The surface this antibody covers is a patch of strands and loops, with two phenylalanines and two isoleucines set among polar and charged residues. It belongs to the molybdopterin synthase sulfur carrier subunit from Gammaproteobacteria.

Here is the target: MAKLLFFGSLPDKLGLGSQDIPLPFTVKDVRGLLEWLRRRGRNWELFLAEDRVQVTVNKHFAELETKVNDEDEIAIISIGLR

And here is the starting Fv: VH: QVQLQESGPGLVKPSETLSLTCTVSGFPGDPPLLHWVRQAPGKGLEWLGVILAPELIYYNTPFTSRLTISVDTSKNQFSLKLSSVTAADTAVYYCARMERISLLHWGQGTLVTVSS VL: EIVLTQSPDFQSVTPKEKVTITCRASQSVGSSLHWYQQKPDQSPKLLIKHATTLHSGIPSRFSGSGSGTDFTLTINSLEAEDAATYYCQQSYMVQLTFGQGTKLEIK

This is the structural model for those sequences.
């Protein structure tokens, strides 16, 4: 299972600070992860836009093409928005 | 447009605390991802730390006992404090914003001299 | 800590020549290595991100290559304005490091 951690304003906006969850086979990278998470609801769609977050994977800075796996610790941090 | 401006005293006495601020415009609300980097005269760039969120801060290992990085989100103002300074801490101090994985936006830097 | 070692520390170069600067990491950083240019009394400027991607507005005479532990910045036809100090920087870990720098001067 992947460990998702949410930082900045995201816990308040999304209603949770962390989640252990299996990743679907269709989620290959950070871009796919964000797209999959955005389908959860309107706040997820708004606040997890690709230009509104910074992502780390196992304490490494990630690009949108960085691969993700079920064993990963993935931090999603809001950047510079109300 | 993201704009970064460092400010603080240019002169600090040995053993005292160096205090700097970086004001960031263009990002209301959430803090931008902000790095602090310094450069001693004639020397290379030295990374000091990063604040990714108010509760998520990483320091360069040699500085963990002396360095504090923080943010006041109501003012979009980032702070660096370095305690117990010596002449070795004389440097130009930069704040820089990361875009995804690289340091794209840099302030102009501010020289801090540690001298009696 | 990931140590980045640049070579050479200093090089005096003639305009139009090809210049190669290397950066070696003490452990693999994948492609999470970036190159900066710093002119005297100026802030560093991003040249190349992710080992090979030229940043917008940077002249095409600059190129980057490598992955893992060995990286190269190349200036294919040096111009006078390229006199500067060049730094590599890794972002594989959140604890960033810079190389020690390579100073280029014009003969």
């Amino acid at each position: 299972m992947a460990k998702l951690l949410f930082f900045g304003s995201l816990p308040d906006k999304l209603g949770l600070g962390s989640q252990d969850i299996p990743l679907p086979f269709t989620v290959k990278d950070v871009r796919g992860l964000l797209e999959w998470l955005r389908r959860r609801g309107r706040n997820w769609e708004l606040f997890l836009a690709e230009d509104r977050v910074q992502v780390t994977v196992n304490k490494h800075f990630a690009e949108l093409e960085t691969k993700v796996n079920d064993e990963d610790e993935i931090a999603i941090i809001s950047i510079g928005l109300r | 447009q993201v704009q970064l401006q460092e400010s603080g005293p240019g002169l600090v006495k040995p053993s005292e605390t160096l205090s700097l601020t970086c004001t960031v415009s263009g990002f209301p609300g959430d803090p931008p991802l902000l790095h602090w980097v310094r450069q001693a005269p004639g020397k290379g760039l030295e990374w000091l730390g990063v604040i990714l969120a108010p509760e998520l801060i990483y320091y360069n290992t040699p500085f963990t006992s002396r360095l504090t990085i923080s943010v006041d989100t109501s003012k979009n103002q980032f702070s660096l404090k370095l305690s117990s300074v010596t002449a070795a801490d004389t440097a130009v101090y930069y704040c820089a914003r990361m875009e995804r994985i690289s340091l794209l936006h840099w302030g102009q830097g501010t020289l801090v001299t540690v001298s009696s | 800590e990931i140590v980045l070692t640049q070579s050479p520390d200093f090089q005096s170069v003639t305009p139009k020549e090809k210049v190669t600067i290397t950066c070696r990491a003490s452990q693999s950083v994948g492609s999470s290595l970036h190159w900066y240019q710093q002119k005297p009394d100026q802030s560093p400027k991003l040249l190349i991100k992710h080992a090979t991607t030229l940043h917008s507005g940077i002249p095409s005479r600059f190129s980057g290559s490598g992955s893992g532990t060995d990286f190269t910045l190349t200036i294919n036809s040096l111009e006078a304005e390229d006199a500067a100090t060049y730094y590599c920087q890794q972002s594989y870990m959140v604890q960033l490091t810079f190389g020690q720098g390579t100073k280029l001067e014009i003969k």

Every structure and binding effect described here is computed, not measured. Numbering runs sequentially along each chain, not by an antibody scheme. Each mutant is made from the running best, initially the starting design, and compared with it.

We begin with heavy-chain Leu52 to Lys and Leu56 to Thr. The first leucine rests on target Phe61, the second on target Phe7 and Ile77. Predicted affinity falls sharply. No reliable pose emerges, perhaps because polar side chains suit this greasy patch poorly.

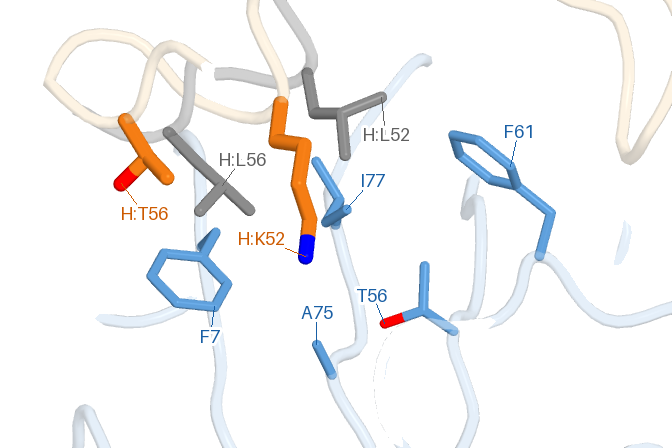
Heavy-chain Leu52 to Lys and Leu56 to Thr, with old side chains gray, new ones orange, and target residues including Phe7, Phe61 and Ile77 blue. Here and below, any dashes link polar atoms that lie close in one sampled model; the text counts only contacts that most of the models share.

Next is light-chain Ser91 to Trp, where the serine just grazes target Phe61. This mutant is predicted to bind far worse and cannot be placed with confidence. There may be no room for an indole ring.

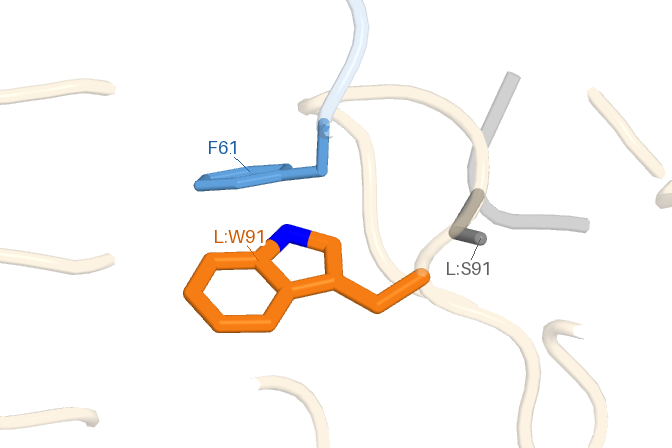
Light-chain Ser91 to Trp, beside target Phe61.

Now take light-chain Val94 to Ala. The valine lies against target Lys59 and Phe61 and shares a backbone hydrogen bond with that lysine. The modelled interface deteriorates. Alanine keeps only the Phe61 contact, suggesting that valine's branched side chain also helps seat the backbone.

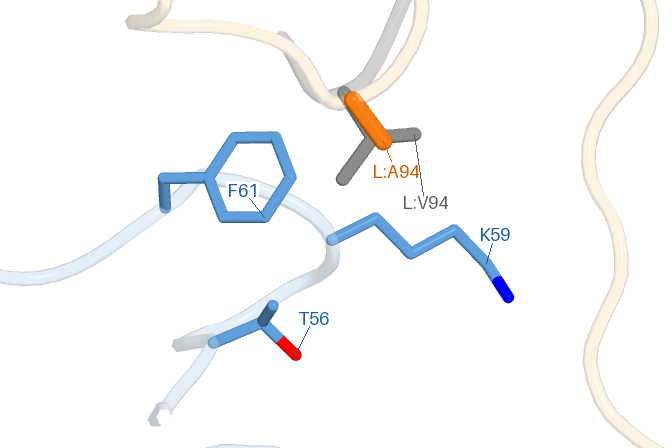
Light-chain Val94 to Ala, with target Thr56, Lys59 and Phe61.

Heavy-chain Leu33 to Met comes with heavy-chain Leu56 to Tyr. The former leucine touches target Gln54 and Ile79, the latter Phe7 and Ile77. The pair scores below the running best. Those contacts survive, and tyrosine adds target Ala75 and a hydrogen bond to Thr56, while heavy-chain Glu55 loses its bond to target Gly8. The contacts offer no clear explanation.

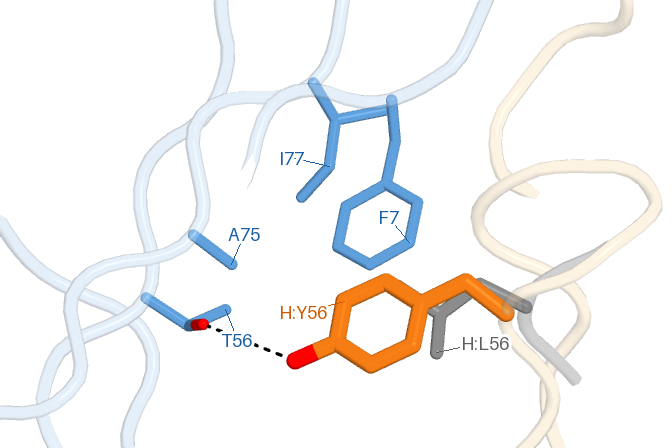
Heavy-chain Leu56 to Tyr, with target Phe7, Thr56, Ala75 and Ile77.

What about heavy-chain Ile101 to Leu, where isoleucine leans on target Glu63? Predicted affinity rises, and we carry the substitution forward. Leucine keeps Glu63 and reaches target Phe61, probably because it branches farther from the backbone. Elsewhere, new packing appears on target Phe7, Lys59 and His60, although three hydrogen bonds to the target backbone disappear.

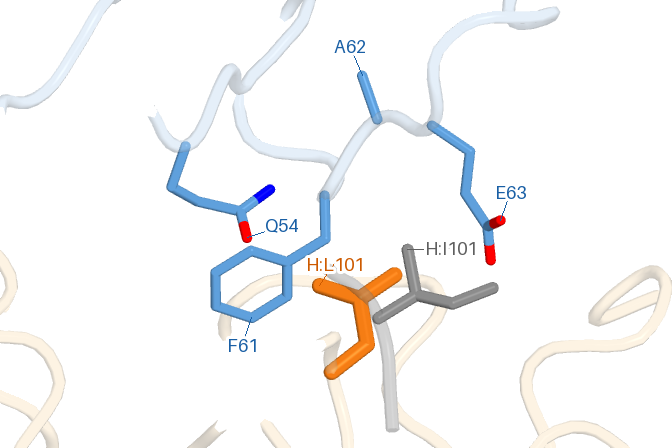
Heavy-chain Ile101 to Leu, with target Gln54, Phe61 and Glu63.

From there we try heavy-chain Leu101 to Ser and light-chain Val94 to Gln, replacing two residues that touch target Phe61. The modelled interface deteriorates badly. Serine hydrogen-bonds to target Gln54 and Glu63, while glutamine only brushes His60 and Phe61. The new polar bonds apparently cannot replace nonpolar packing around the ring.

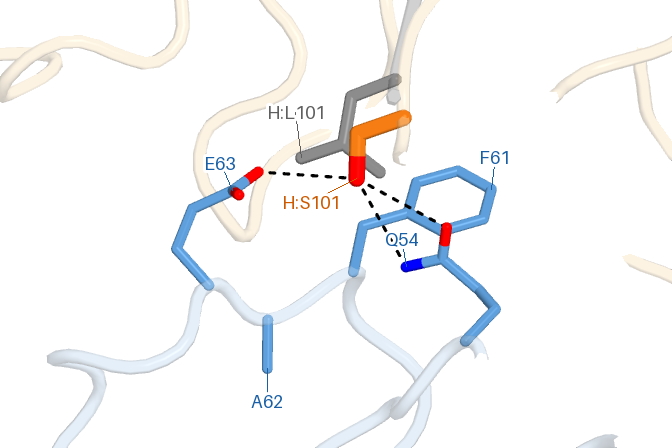
Heavy-chain Leu101 to Ser, with target Gln54, Phe61 and Glu63.

Consider heavy-chain Leu52 to Phe and Ala53 to Lys. The leucine now contacts target Phe61 and Ile77, and the alanine target Phe7. This mutant scores far below the running best, with no dependable pose. Both replacements are larger, so crowding is plausible, as is a badly placed charge.

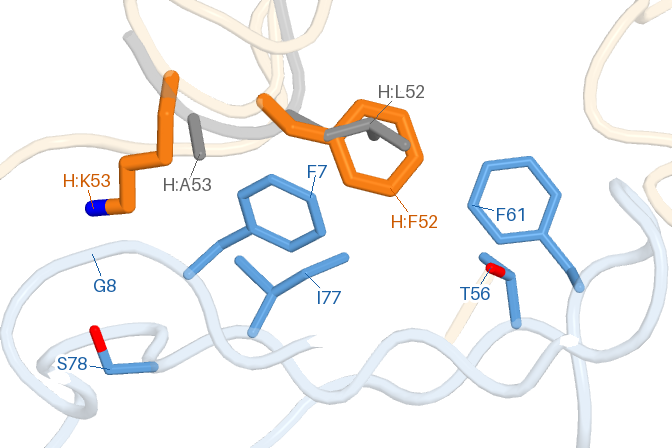
Heavy-chain Leu52 to Phe and Ala53 to Lys, with target Phe7, Phe61 and Ile77.

Heavy-chain Leu56 to Tyr returns, alongside light-chain Met93 to Glu. The leucine covers target Phe7 and Ile77, the methionine target His60. Together the substitutions are predicted to impair binding. All three contacts persist, and tyrosine again adds target Ala75. Its presence in two poorer mutants casts suspicion on it, but neither tests it alone.

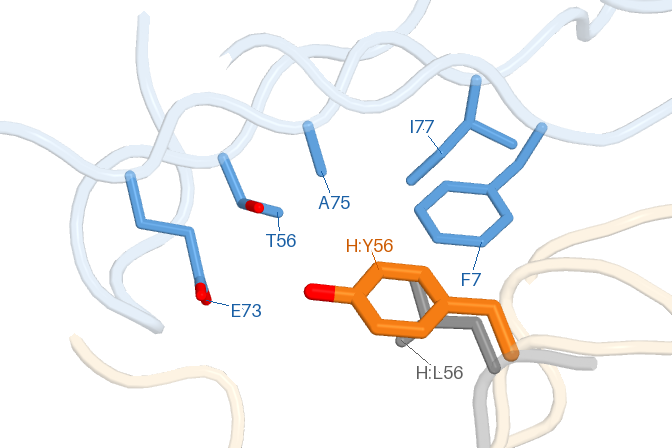
Heavy-chain Leu56 to Tyr, with target Phe7, Ala75 and Ile77.

Next come heavy-chain Leu52 to Arg and light-chain Tyr92 to Lys. The leucine meets target Phe61 and Ile77; the tyrosine lies on target His60 and makes a backbone hydrogen bond with Phe61. Predicted affinity falls steeply, and no trustworthy pose remains. Burying charges where these side chains packed is a likely cost.

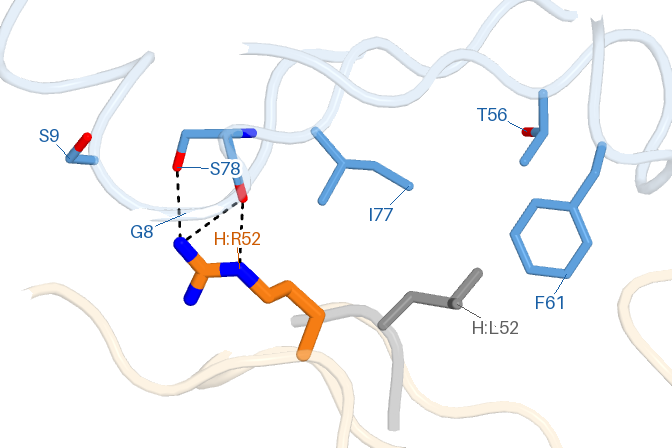
Heavy-chain Leu52 to Arg, with target Thr56, Phe61 and Ile77.

Now we pair heavy-chain Asp30 to Tyr with light-chain Val94 to Asp. In this model the original aspartate only skims the target around Ser9 and Gly80, while the valine holds Lys59 and Phe61. The mutant is predicted to bind much worse. Both new residues make only glancing contact, and light-chain Tyr92 loses its hold on target His60 and Phe61. Losing valine's packing may again contribute.

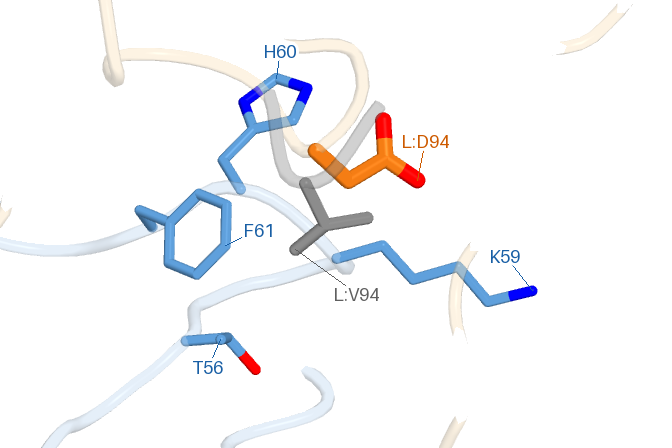
Light-chain Val94 to Asp, with target Lys59, His60 and Phe61.

Take heavy-chain Leu33 to Ile with light-chain Met93 to Ser. The leucine sits on target Gln54 and Ile79, the methionine on His60. The modelled interface improves, and both substitutions join the running best. Isoleucine keeps the same partners, serine hardly meets the target, and heavy-chain Phe27 and Asp30 gain packing along target residues 78 to 81. The first heavy-chain loop may settle better, though we cannot credit either substitution alone.

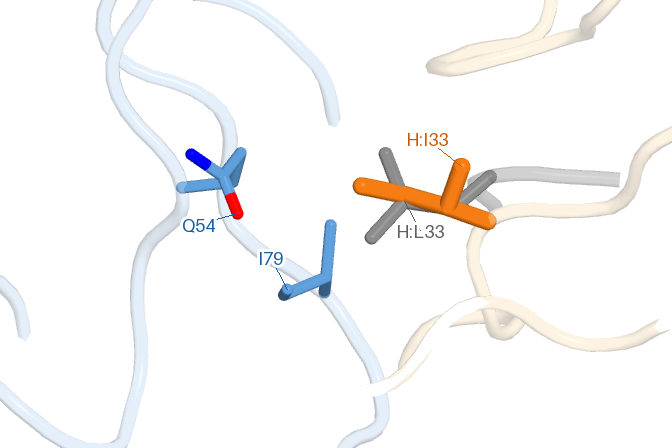
Heavy-chain Leu33 to Ile, with target Gln54 and Ile79.

Heavy-chain Glu55 to Asp shortens a side chain that touches target Phe7 and hydrogen-bonds to the backbone of Gly8. Predicted affinity is essentially unchanged, so glutamate stays. Aspartate keeps the packing without the bond, which suggests that the bond contributes little.

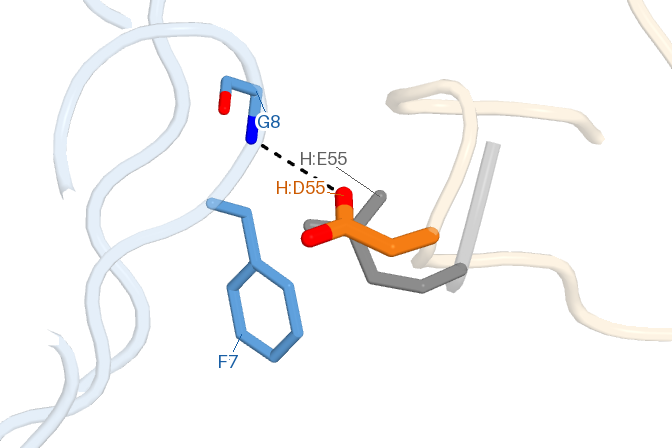
Heavy-chain Glu55 to Asp, with target Phe7 and Gly8.

We turn to heavy-chain Asp30 to Leu and Pro32 to Tyr. The aspartate now hydrogen-bonds to target Ser9 and Ser78 and pairs its backbone with Gly80, which the proline lightly touches. The mutant scores below the running best. Both newcomers merely graze the target, and the lost hydrogen bonds are a plausible cause.

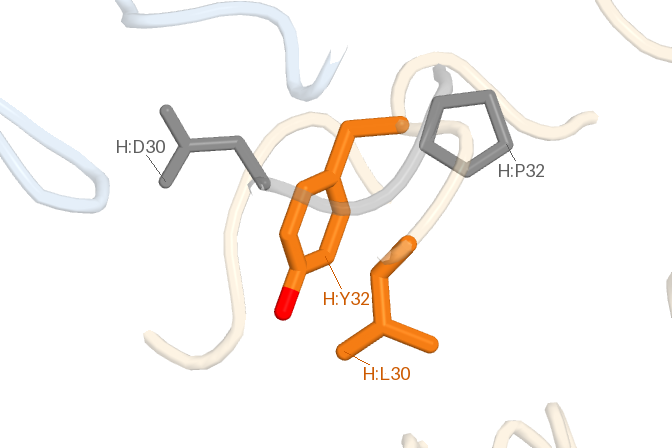
Heavy-chain Asp30 to Leu and Pro32 to Tyr, with the old binder laid onto the new pose and no target residue near enough to draw.

What about heavy-chain Asp30 to Lys and Arg97 to Ser? The aspartate binds those two target serines, and the arginine hydrogen-bonds to the backbone of target Leu81. Predicted affinity falls. Lysine only brushes target Ile79 and Gly80, the new serine has no lasting contact, and heavy-chain Pro31 loses its backbone bond to Gly80. This polar network seems to come undone.

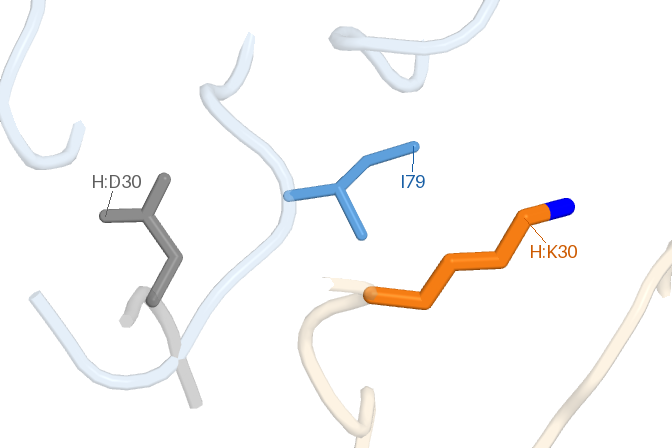
Heavy-chain Asp30 to Lys near target Ile79, with the old binder laid onto the new pose.

Heavy-chain Asp30 to Ser changes that hydrogen-bonding aspartate again, now with light-chain Leu96 to Lys, where leucine touches target Phe61. The combination is predicted to impair binding severely. Serine keeps only packing against target Ile79, and lysine lies on Phe61. Missing hydrogen bonds, a charge beside the ring, or both could be responsible.

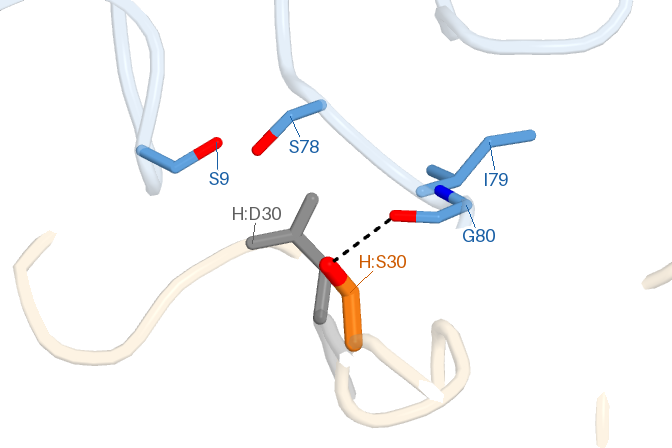
Heavy-chain Asp30 to Ser, with target Ser9, Ser78, Ile79 and Gly80.

Consider heavy-chain Ile33 to Tyr and Tyr58 to Gln. The isoleucine contacts target Gln54 and Ile79, the original tyrosine target Lys59. The modelled interface deteriorates greatly. The new tyrosine keeps isoleucine's partners, but glutamine finds no steady contact, the pose shifts, and heavy-chain Asp30 loses its bond to target Ser9. The bulkier ring may push the binder out of position.

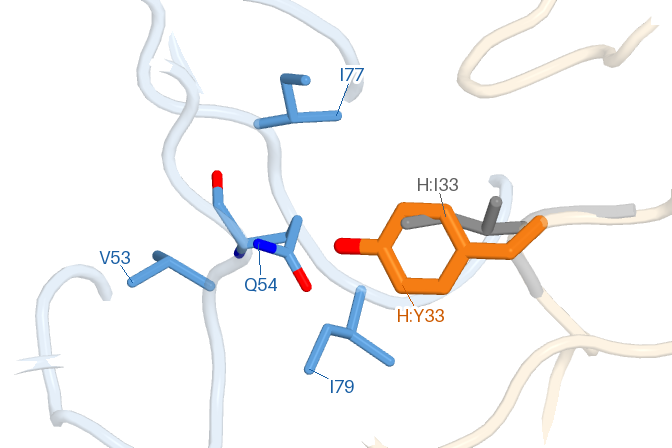
Heavy-chain Ile33 to Tyr, with target Gln54, Ile77 and Ile79.

Now take light-chain Gln95 to Leu and Leu96 to Gly. The glutamine has no stable target contact, while the original leucine rests on target Phe61. This mutant is predicted to bind better, and we keep both substitutions. Neither new residue steadily touches the target, and heavy-chain Phe27 loses its packing, so the contacts do not explain the gain.

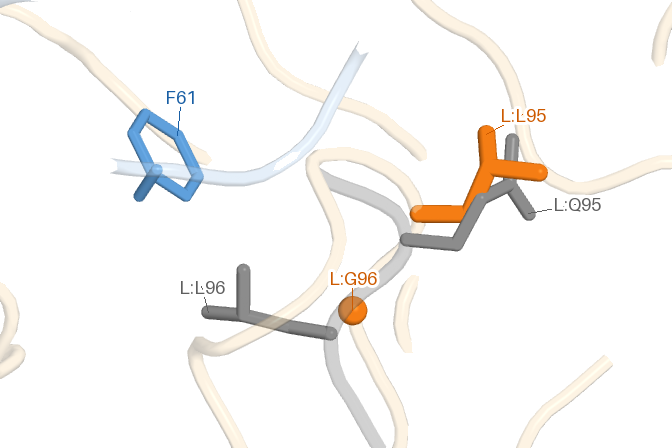
Light-chain Gln95 to Leu and Leu96 to Gly, beside target Phe61.

That gives us the overall best, carrying heavy-chain Ile33 and Leu101 with light-chain Ser93, Leu95 and Gly96. It has a confidently modelled interface and is predicted to bind far better than the start.

Here is its sequence: VH: QVQLQESGPGLVKPSETLSLTCTVSGFPGDPPILHWVRQAPGKGLEWLGVILAPELIYYNTPFTSRLTISVDTSKNQFSLKLSSVTAADTAVYYCARMERLSLLHWGQGTLVTVSS VL: EIVLTQSPDFQSVTPKEKVTITCRASQSVGSSLHWYQQKPDQSPKLLIKHATTLHSGIPSRFSGSGSGTDFTLTINSLEAEDAATYYCQQSYSVLGTFGQGTKLEIK

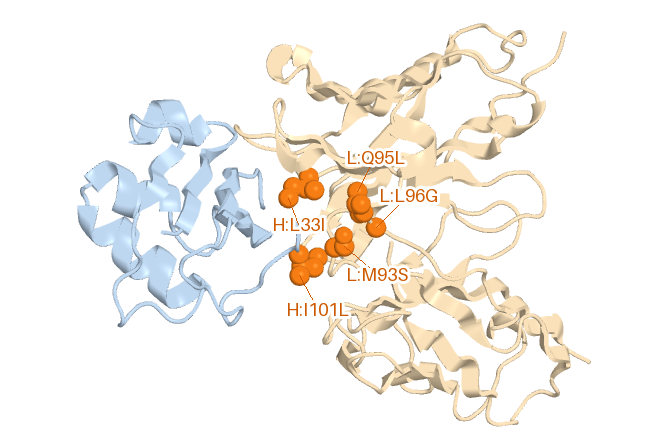
The whole final complex, target pale blue and binder pale orange, with side chains that differ from the start as orange spheres.

So what does this target want? The predictions favor medium-sized nonpolar side chains around target Phe61, supplied by heavy-chain Leu52, Met98 and Leu101 and light-chain Val94, with backbone hydrogen bonds from light-chain Tyr92 and Val94. They favor similar packing from heavy-chain Leu56 on target Phe7 and Ile77, and from heavy-chain Ile33 on target Gln54 and Ile79. At the polar edge, they favor heavy-chain Asp30 facing target Ser9 and Ser78.

They argue against charges or large rings in place of those aliphatic residues, a smaller or polar residue at light-chain position 94, and tryptophan at light-chain position 91. Much of this evidence comes from paired substitutions, but it suggests that a snug fit matters more here than simply adding contacts.